# Review of minibinder designs against enoyl-CoA hydratase

The target was enoyl-CoA hydratase from unclassified Deltaproteobacteria.

Target sequence: MTNYETIRAEVKEDGIGILTLNRPEKRNAISIRRKVRSFSKSLIAAVNGSSLGGGFDLATLCDLRICTPSASFGHPEIKFGAPPLFTPLRWIIGDGLARDLVLTGRAIGAEEAFRIGLVSGIVSADRLMEEALRIAKVILEALPETLRFVKTGLSSSGGRDFEESFRTEHDQAFRDILLPRARKGLGRK

Starting binder sequence: MKKIDVEVSQDEDGTLIIRILLDGKPVQEAKVPPDDDVPDDILKLGDGDLSSLNIKKFIIVINPGSDSPDLVDIALAVLEIFDKAN

In silico complex, binder last:
């Protein structure tokens, strides 16, 4: 058994994990099928180059995406992977552009990705990690239960209309977050 | 400041074996059969525990040439191991 240097992990003391995907030295034929599952932790994609095929799917599963100017996105080679994750993509860039990218298989660059809302920022390669860490630290400033509530709501709201989603988010936040916090004496005790 | 290594191997029937090492010690192992998911019951090894890392956020760095289907599938499995451990 050897270290798999293609995937490197580290954890900073502030609770930020970093998973780095590197170019493999060997092309091993590992075939596994994955059911895509929502993650309980917030995920930030820092795209330092191509994010094609499965890499594109991984980026769309993240909550946030930033990239370098050299980045490209799409599923141009269907023979290398599973079909694109359509539903997450249409929530990010809208149905029309999601259909365009999926059906044509065309790749888009960083500027188009930013213009259509696929990524929220373009930063130079030497500042990519600094910006990703800055965003992660901003998210960490939220109380954990509040962040978990928002992330769960964001992941599950796609099947509800606006009124139902608003009521669910508003009423459940009061019941599940604000009331328990008041009971714990976060105010006067 | 903790060193985390990921070890990946595959047995004779195609089962993917993913180990997470903390400071050189194996602490968790997942066996992923062909055409299946990461199991809900991930095997803990020794006294190590990934939950002690208190991971709250992940940054996924996607470097050039790292978007092959095999690599992405392994990365998703590793993320799921970390997610289930915390």
């Amino acid at each position: 058994m050897t270290n798999y240097e293609t995937i490197r992990a580290e954890v900073k003391e502030d609770g930020i994990g970093i998973l780095t995907l590197n170019r493999p030295e060997k092309r091993n034929a590992i075939s596994i099928r994955r059911k895509v599952r929502s993650f309980s932790k917030s995920l930030i994609a820092a795209v330092n180059g191509s994010s094609l095929g499965g890499g594109f799917d991984l980026a769309t599963l993240c909550d946030l995406r930033i990239c370098t100017p050299s980045a490209s996105f799409g599923h141009p080679e269907i023979k290398f992977g599973a079909p694109p994750l359509f539903t997450p993509l249409r929530w990010i860039i809208g149905d029309g552009l999601a259909r365009d990218l999926v059906l044509t298989g065309r790749a888009i660059g960083a500027e188009e990705a930013f213009r259509i809302g696929l990524v929220s920022g373009i930063v130079s390669a030497d500042r990519l990690m600094e910006e990703a860490l800055r965003i992660a630290k901003v998210i960490l400033e939220a109380l954990p239960e509040t962040l978990r509530f928002v992330k769960t709501g964001l992941s599950s709201s796609g099947g509800r209309d606006f009124e139902e989603s608003f009521r669910t988010e508003h009423d459940q936040a009061f019941r599940d977050i604000l009331l328990p916090r008041a009971r714990k004496g976060l105010g006067r005790k | 400041m903790k060193k985390i290594d990921v070890e990946v191997s595959q047995d004779e029937d195609g089962t993917l074996i993913i180990r997470i090492l903390l400071d050189g010690k194996p602490v968790q192992e997942a066996k992923v059969p062909p055409d299946d998911d990461v199991p809900d019951d991930i095997l803990k090894l020794g006294d190590g525990d990934l939950s002690s890392l208190n991971i709250k956020k992940f940054i996924i760095v996607i470097n050039p040439g790292s978007d092959s289907p095999d690599l992405v599938d392994i990365a998703l499995a590793v993320l799921e191991i970390f997610d289930k451990a915390n």

All structures and all shifts in binding described here were computed, and none was checked by experiment.

Design 1. The starting binder received E7N, D67S, L71H and L76A. On the target, its Glu7 had touched Met1 and Thr2, and its Asp67 had hydrogen-bonded to the Leu52 backbone. Binder Leu71 had rested on target Thr6, Ile7 and Leu21, and Leu76 on target Phe39, Leu58 and Leu61. The design ranked lower than its parent and was dropped. It had no reliable pose, but losing two nonpolar helix side chains plausibly weakened packing.

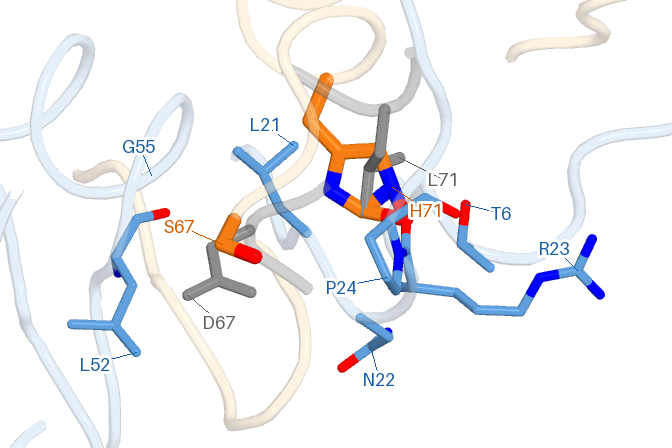
L71H and D67S near target Thr6, Leu21 and Leu52, with old side chains gray, new ones orange and target residues blue. Only one of the repeated predictions is pictured each time, with dashes for its possible hydrogen bonds; a bond that most other predictions lack is treated as absent in the text.

Design 2. The mutations were K56V, V78I, L79I and K84S. Binder Lys56 had contacted target Gly15 and Leu140, Val78 had grazed target Leu19, Leu79 had met target Leu19 and Phe39, and Lys84 had sat near the like-charged target Arg37. Predicted binding was greatly reduced, so the parent stayed. Any relief of charge repulsion was apparently outweighed, though no dependable model showed by what.

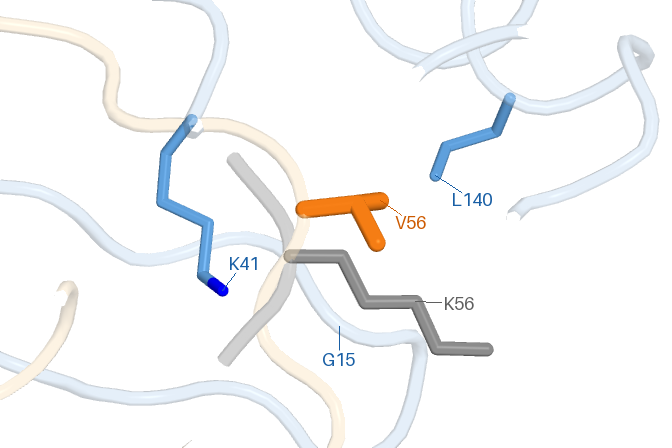
K56V beside target Gly15, Lys41 and Leu140.

Design 3. I60E and V61T altered the binder's fourth strand, alongside E80N and N86R. Ile60 had packed against target Leu19 and Leu58, and Val61 against target Thr20. Glu80 had formed a salt bridge with target Arg37, while Asn86 had brushed target Lys41. This design scored far below the parent and was discarded. Its placement was uncertain, but burying a carboxylate among leucines at binder position 60 was a likely cost.

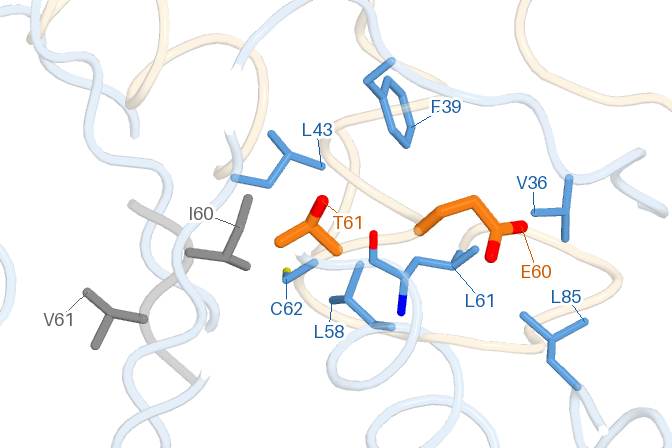
I60E and V61T laid onto the parent's pose, with target Leu43, Leu58 and Cys62.

Design 4. Q10T and D37R came with F58Q and I59T. Binder Gln10 had lightly touched the target loop around Ile30, and Asp37 had paired with target Arg37. Phe58 had lain against target Leu19 and Leu43, and Ile59 among nonpolar target residues including Ile16, Ile18, Ile44 and Leu133. The design was predicted to bind much more weakly and was set aside. No trustworthy complex emerged, perhaps because the polar replacements at 58 and 59 suited their oily surroundings poorly.

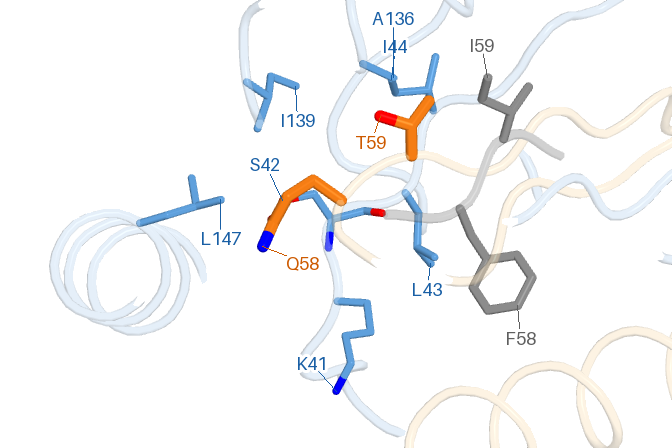
I59T and F58Q laid onto the parent's pose, with target Leu43, Ile44 and Ala136.

Design 5. This design combined D5E, L53D, I55E and D83E. Binder Asp5 had touched target Asn3, while Ile55 and, marginally, Leu53 had met target Val11. Asp83 had contacted target Phe39 and hydrogen-bonded to target Ser40. It ranked far lower, leaving the parent in place. The binding mode was unresolved, though two new acids beside a valine may have been unfavorable.

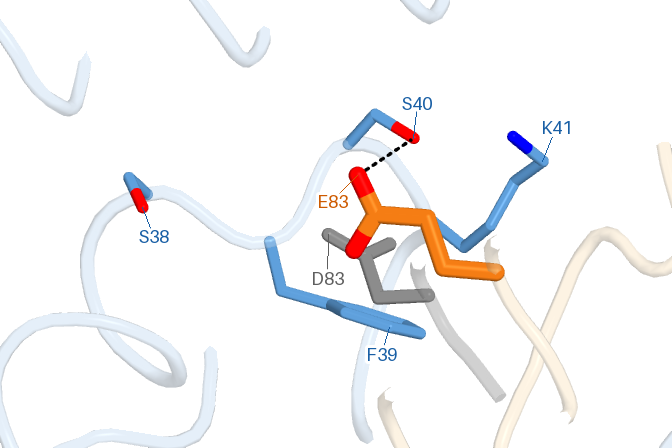
D83E beside target Phe39, Ser40 and Lys41.

Design 6. D36G, D37A, F58L and L76F were made together. The binder's Asp36 backbone had hydrogen-bonded to target Arg34, and Asp37 had paired with target Arg37. Phe58 had touched target Leu19 and Leu43, and Leu76 target Phe39, Leu58 and Leu61. Predicted binding was essentially unchanged, and the parent was retained. Gly36 bonded to the backbone of target Arg33, and Ala37 lost the salt bridge. Binder Leu58 kept its strand hydrogen bonds and reached target Ile18 and Phe39, while Phe76 met target Arg34, Leu58 and Leu61. Both sites seemed to tolerate another large hydrophobic residue.

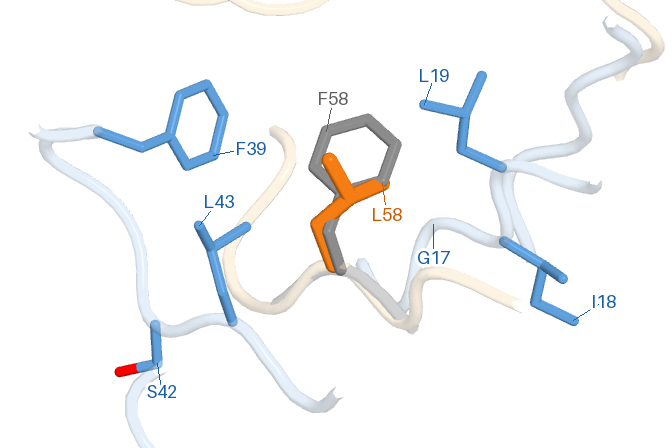
F58L among target Gly17, Ile18, Phe39 and Leu43.

Design 7. The parent received D37Q, S66W, V72M and V78F. Its Asp37 had paired with target Arg37, Ser66 had nestled against target Leu21 and Asn22, Val72 had touched target Gly54 and Leu58, and Val78 had skimmed target Leu19. The combination was predicted to be very harmful and was not kept. Tryptophan may have crowded the space that held serine, although there was no credible pose to confirm it.

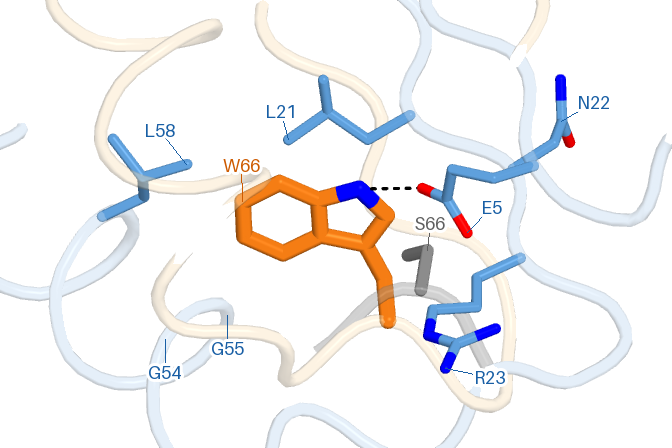
S66W near target Leu21, Asn22 and Arg23.

Design 8. Here the mutations were K56R, I59T, D73L and L76K. Binder Lys56 had touched target Leu140, and Ile59 the nonpolar cluster around target Ile18. Asp73 had met target Ile32 and Arg34, and Leu76 target Phe39, Leu58 and Leu61. The design scored far below the parent and was abandoned. It could not be placed reliably, and added polarity at the hydrophobic sites 59 and 76 was a reasonable suspect.

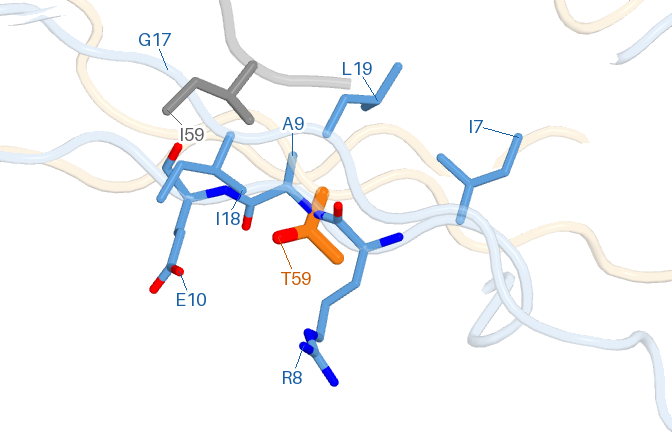
I59T laid onto the parent's pose, with target Gly17, Ile18 and Leu19.

Design 9. E7D and S9T accompanied I60L and A75F. Binder Glu7 and Ser9 had both touched target Met1, Ile60 had met target Leu19 and Leu58, and Ala75 had faced target Leu21. Predicted binding was reduced, and the parent stood. Thr9 kept its contact, but Asp7 only grazed target Asn3. Leu60 retained its backbone bonds and touched target Leu19, Leu21 and Cys62, while Phe75 took up target Leu19 and Leu58. This repacking may have fitted less well despite remaining hydrophobic.

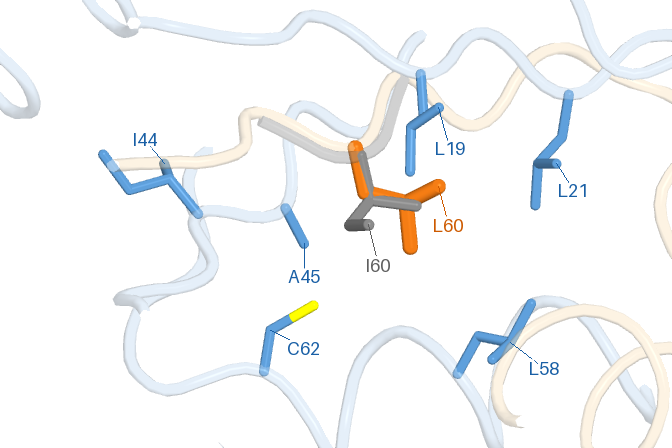
I60L among target Leu19, Leu21, Leu58 and Cys62.

Design 10. This design carried N63K, S66M, L76V and D83E. Binder Asn63 had hydrogen-bonded to target Leu21, Asn22 and Asn48, Ser66 to target Leu21, and Asp83 to target Ser40. Leu76 had covered the patch around target Phe39. It was predicted to bind far more weakly and was dropped. With no settled pose, lost hydrogen bonds, crowding at 66 and thinner packing at 76 all remained possible causes.

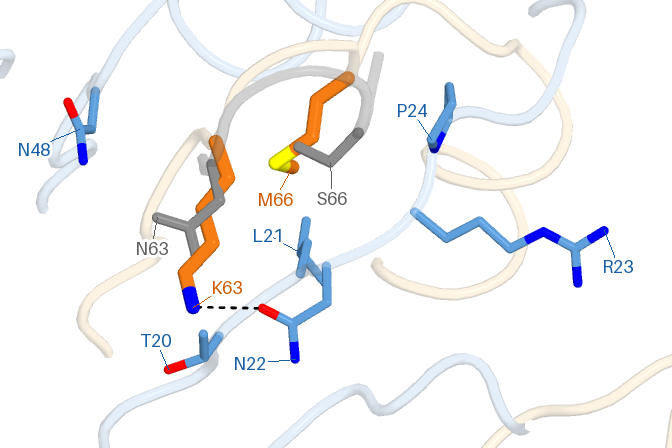
S66M and N63K near target Leu21, Asn22 and Asn48.

Design 11. L53S, N54L, P64S and D73T were introduced. Binder Leu53 and Asn54 had just reached target Val11 and Gly15, respectively. Pro64 had leaned on target Asn48, and Asp73 on target Ile32 and Arg34. The design ranked far lower and was not carried forward. Its contacts could not be modelled with confidence, but removing proline may have loosened the loop after the fourth strand.

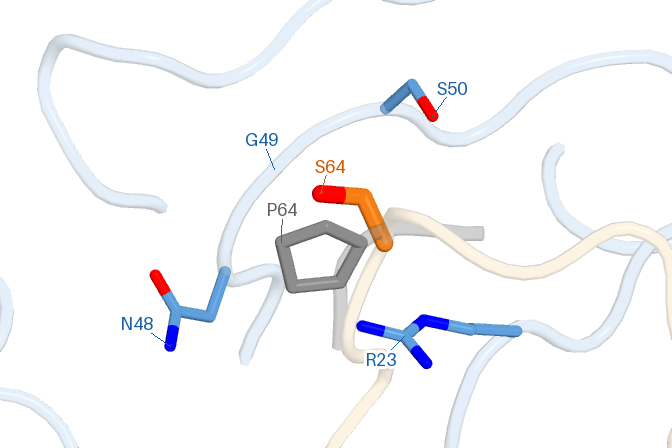
P64S near target Arg23, Asn48 and Ser50.

Design 12. The mutations were V6I, K57I, V61R and D70S. Binder Val6 had bonded to the backbone of target Tyr4, and Lys57 had lain against target Ser42, Ile139 and Leu140. Val61 had touched target Thr20, and Asp70 had hydrogen-bonded to target Ile30. Predicted to bind much more tightly, this design became the parent. Ile57 kept its backbone bonds and added target Ile16, Ile44 and Ala136. Ile6 gained target Ile7 and Arg61 reached target Met129, while Ser70 still touched target Ile30 without the hydrogen bond. Replacing a charge with isoleucine in a nonpolar pocket was an attractive explanation, but K57I was never tested alone.

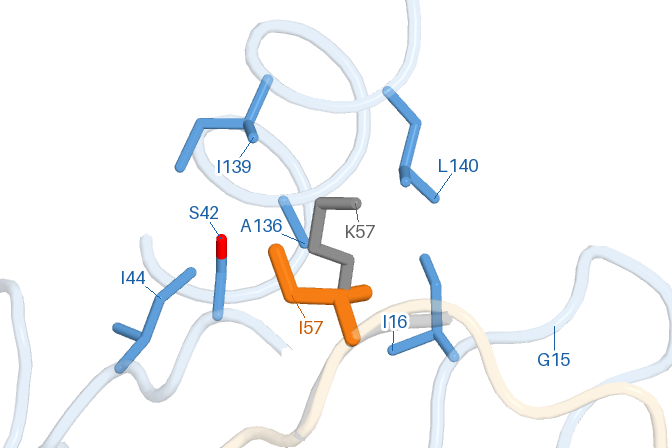
K57I among target Ile16, Ile44, Ala136, Ile139 and Leu140.

Design 13. The new parent received V38G, K56R, S66A and P69Q. Its Val38 and Pro69 had made no lasting target contact, Lys56 had met target Gly15 and Leu140, and Ser66 had touched target Leu21. The design scored above the parent and replaced it. Arg56 kept the lysine's contacts, and Ala66 packed against target Leu21 and Asn22. Gly38 brushed target Arg34, and Gln69 target Gly54 and Asp57. A snugger fit at 66 may have helped, but these modest differences did not clearly explain the gain.

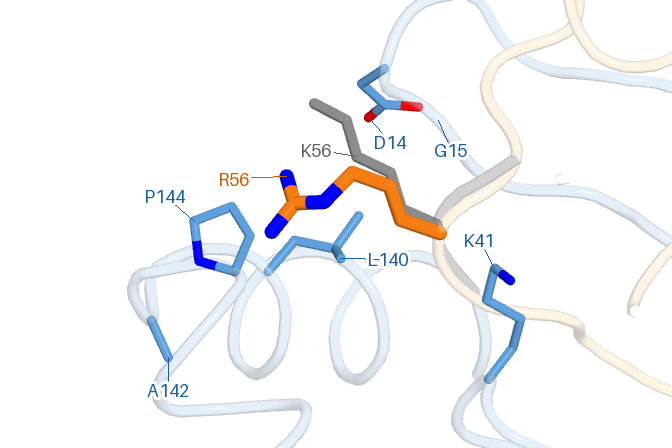
K56R beside target Gly15 and Leu140.

Design 14. K2M, Q10M, D37N and L71Y were added to design 13. Binder Lys2 had lacked a steady partner, Gln10 had hydrogen-bonded to target Ser31, Asp37 had paired with target Arg37, and Leu71 had touched target Thr6, Ile7 and Leu21. The set was predicted to be harmful and was rejected. Met2 stayed free, Met10 touched target Ile30, and Asn37 traded the salt bridge for a backbone hydrogen bond. Tyr71 added target Tyr4 and Pro24 and bonded to the backbones of target Thr6 and Asn22. Packing on target Asn3, Ile30 and Leu43 was lost elsewhere in the binder, suggesting that local gains came at the expense of overall fit.

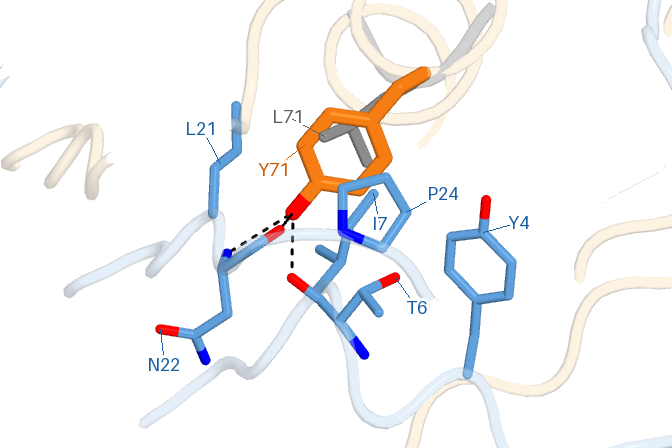
L71Y among target Tyr4, Thr6, Asn22 and Pro24.

Design 15. R19N, P39A, D67M and F82Y were made in the same parent. Its Arg19 had touched target Met1, and Phe82 target Ala9. Pro39 had grazed target Arg34, and Asp67 the region around target Leu52. Predicted binding was sharply reduced, so the parent remained. Met67 packed against target Leu52 and bonded to the backbone of target Gly54, but Asn19 lost its contact and Tyr82 scarcely reached target Ala9. Binder Asp5 and Ile6 also lost hydrogen bonds to target Asn3 and Tyr4, so a looser hold on the target's N-terminus may have been responsible.

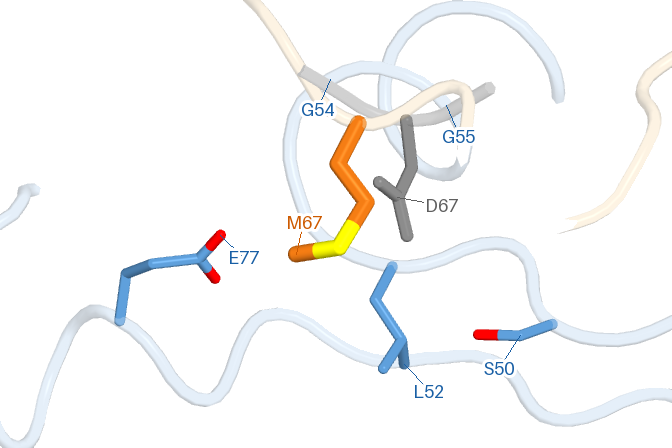
D67M near target Ser50, Leu52 and Gly54.

Design 13 was the best overall and ranked far higher than the start. It carried V6I, V38G, K56R, K57I, V61R, S66A, P69Q and D70S.

Final binder sequence: MKKIDIEVSQDEDGTLIIRILLDGKPVQEAKVPPDDDGPDDILKLGDGDLSSLNIRIFIIRINPGADSQSLVDIALAVLEIFDKAN

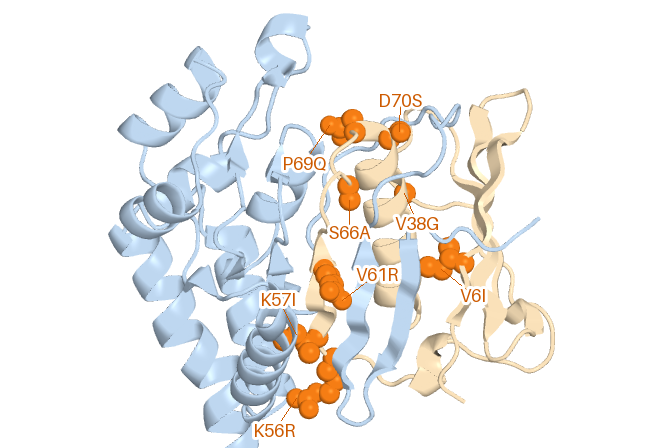
The final complex, with the target pale blue, the binder pale orange and side chains that differ from the start as orange spheres.

The predictions favored a binder whose residues 56 to 63 made backbone hydrogen bonds with target segments Gly15 to Leu21 and Ser42 to Asn48. The preferred side chains were largely hydrophobic: isoleucine at 57, 59 and 60, and phenylalanine or leucine at 58, with arginine accommodated at 56 and 61. The following loop fared best with Asn63, Pro64 and a small residue at 66. On the binder helix, the predictions favored Leu71, Ala75, Leu79 and a large nonpolar residue at 76, with Glu80 and Asp83 facing target Arg34, Arg37 and Lys41. The binder's first strand, including Ile6, held the target's N-terminal segment.

Designs ranked lower when they put polar residues at binder positions 58 to 60, bulk at 66, or a smaller or charged residue at 76, and extra local contacts did not guarantee better predicted binding. Because mutations always came in groups, each of these positional preferences remained an inference.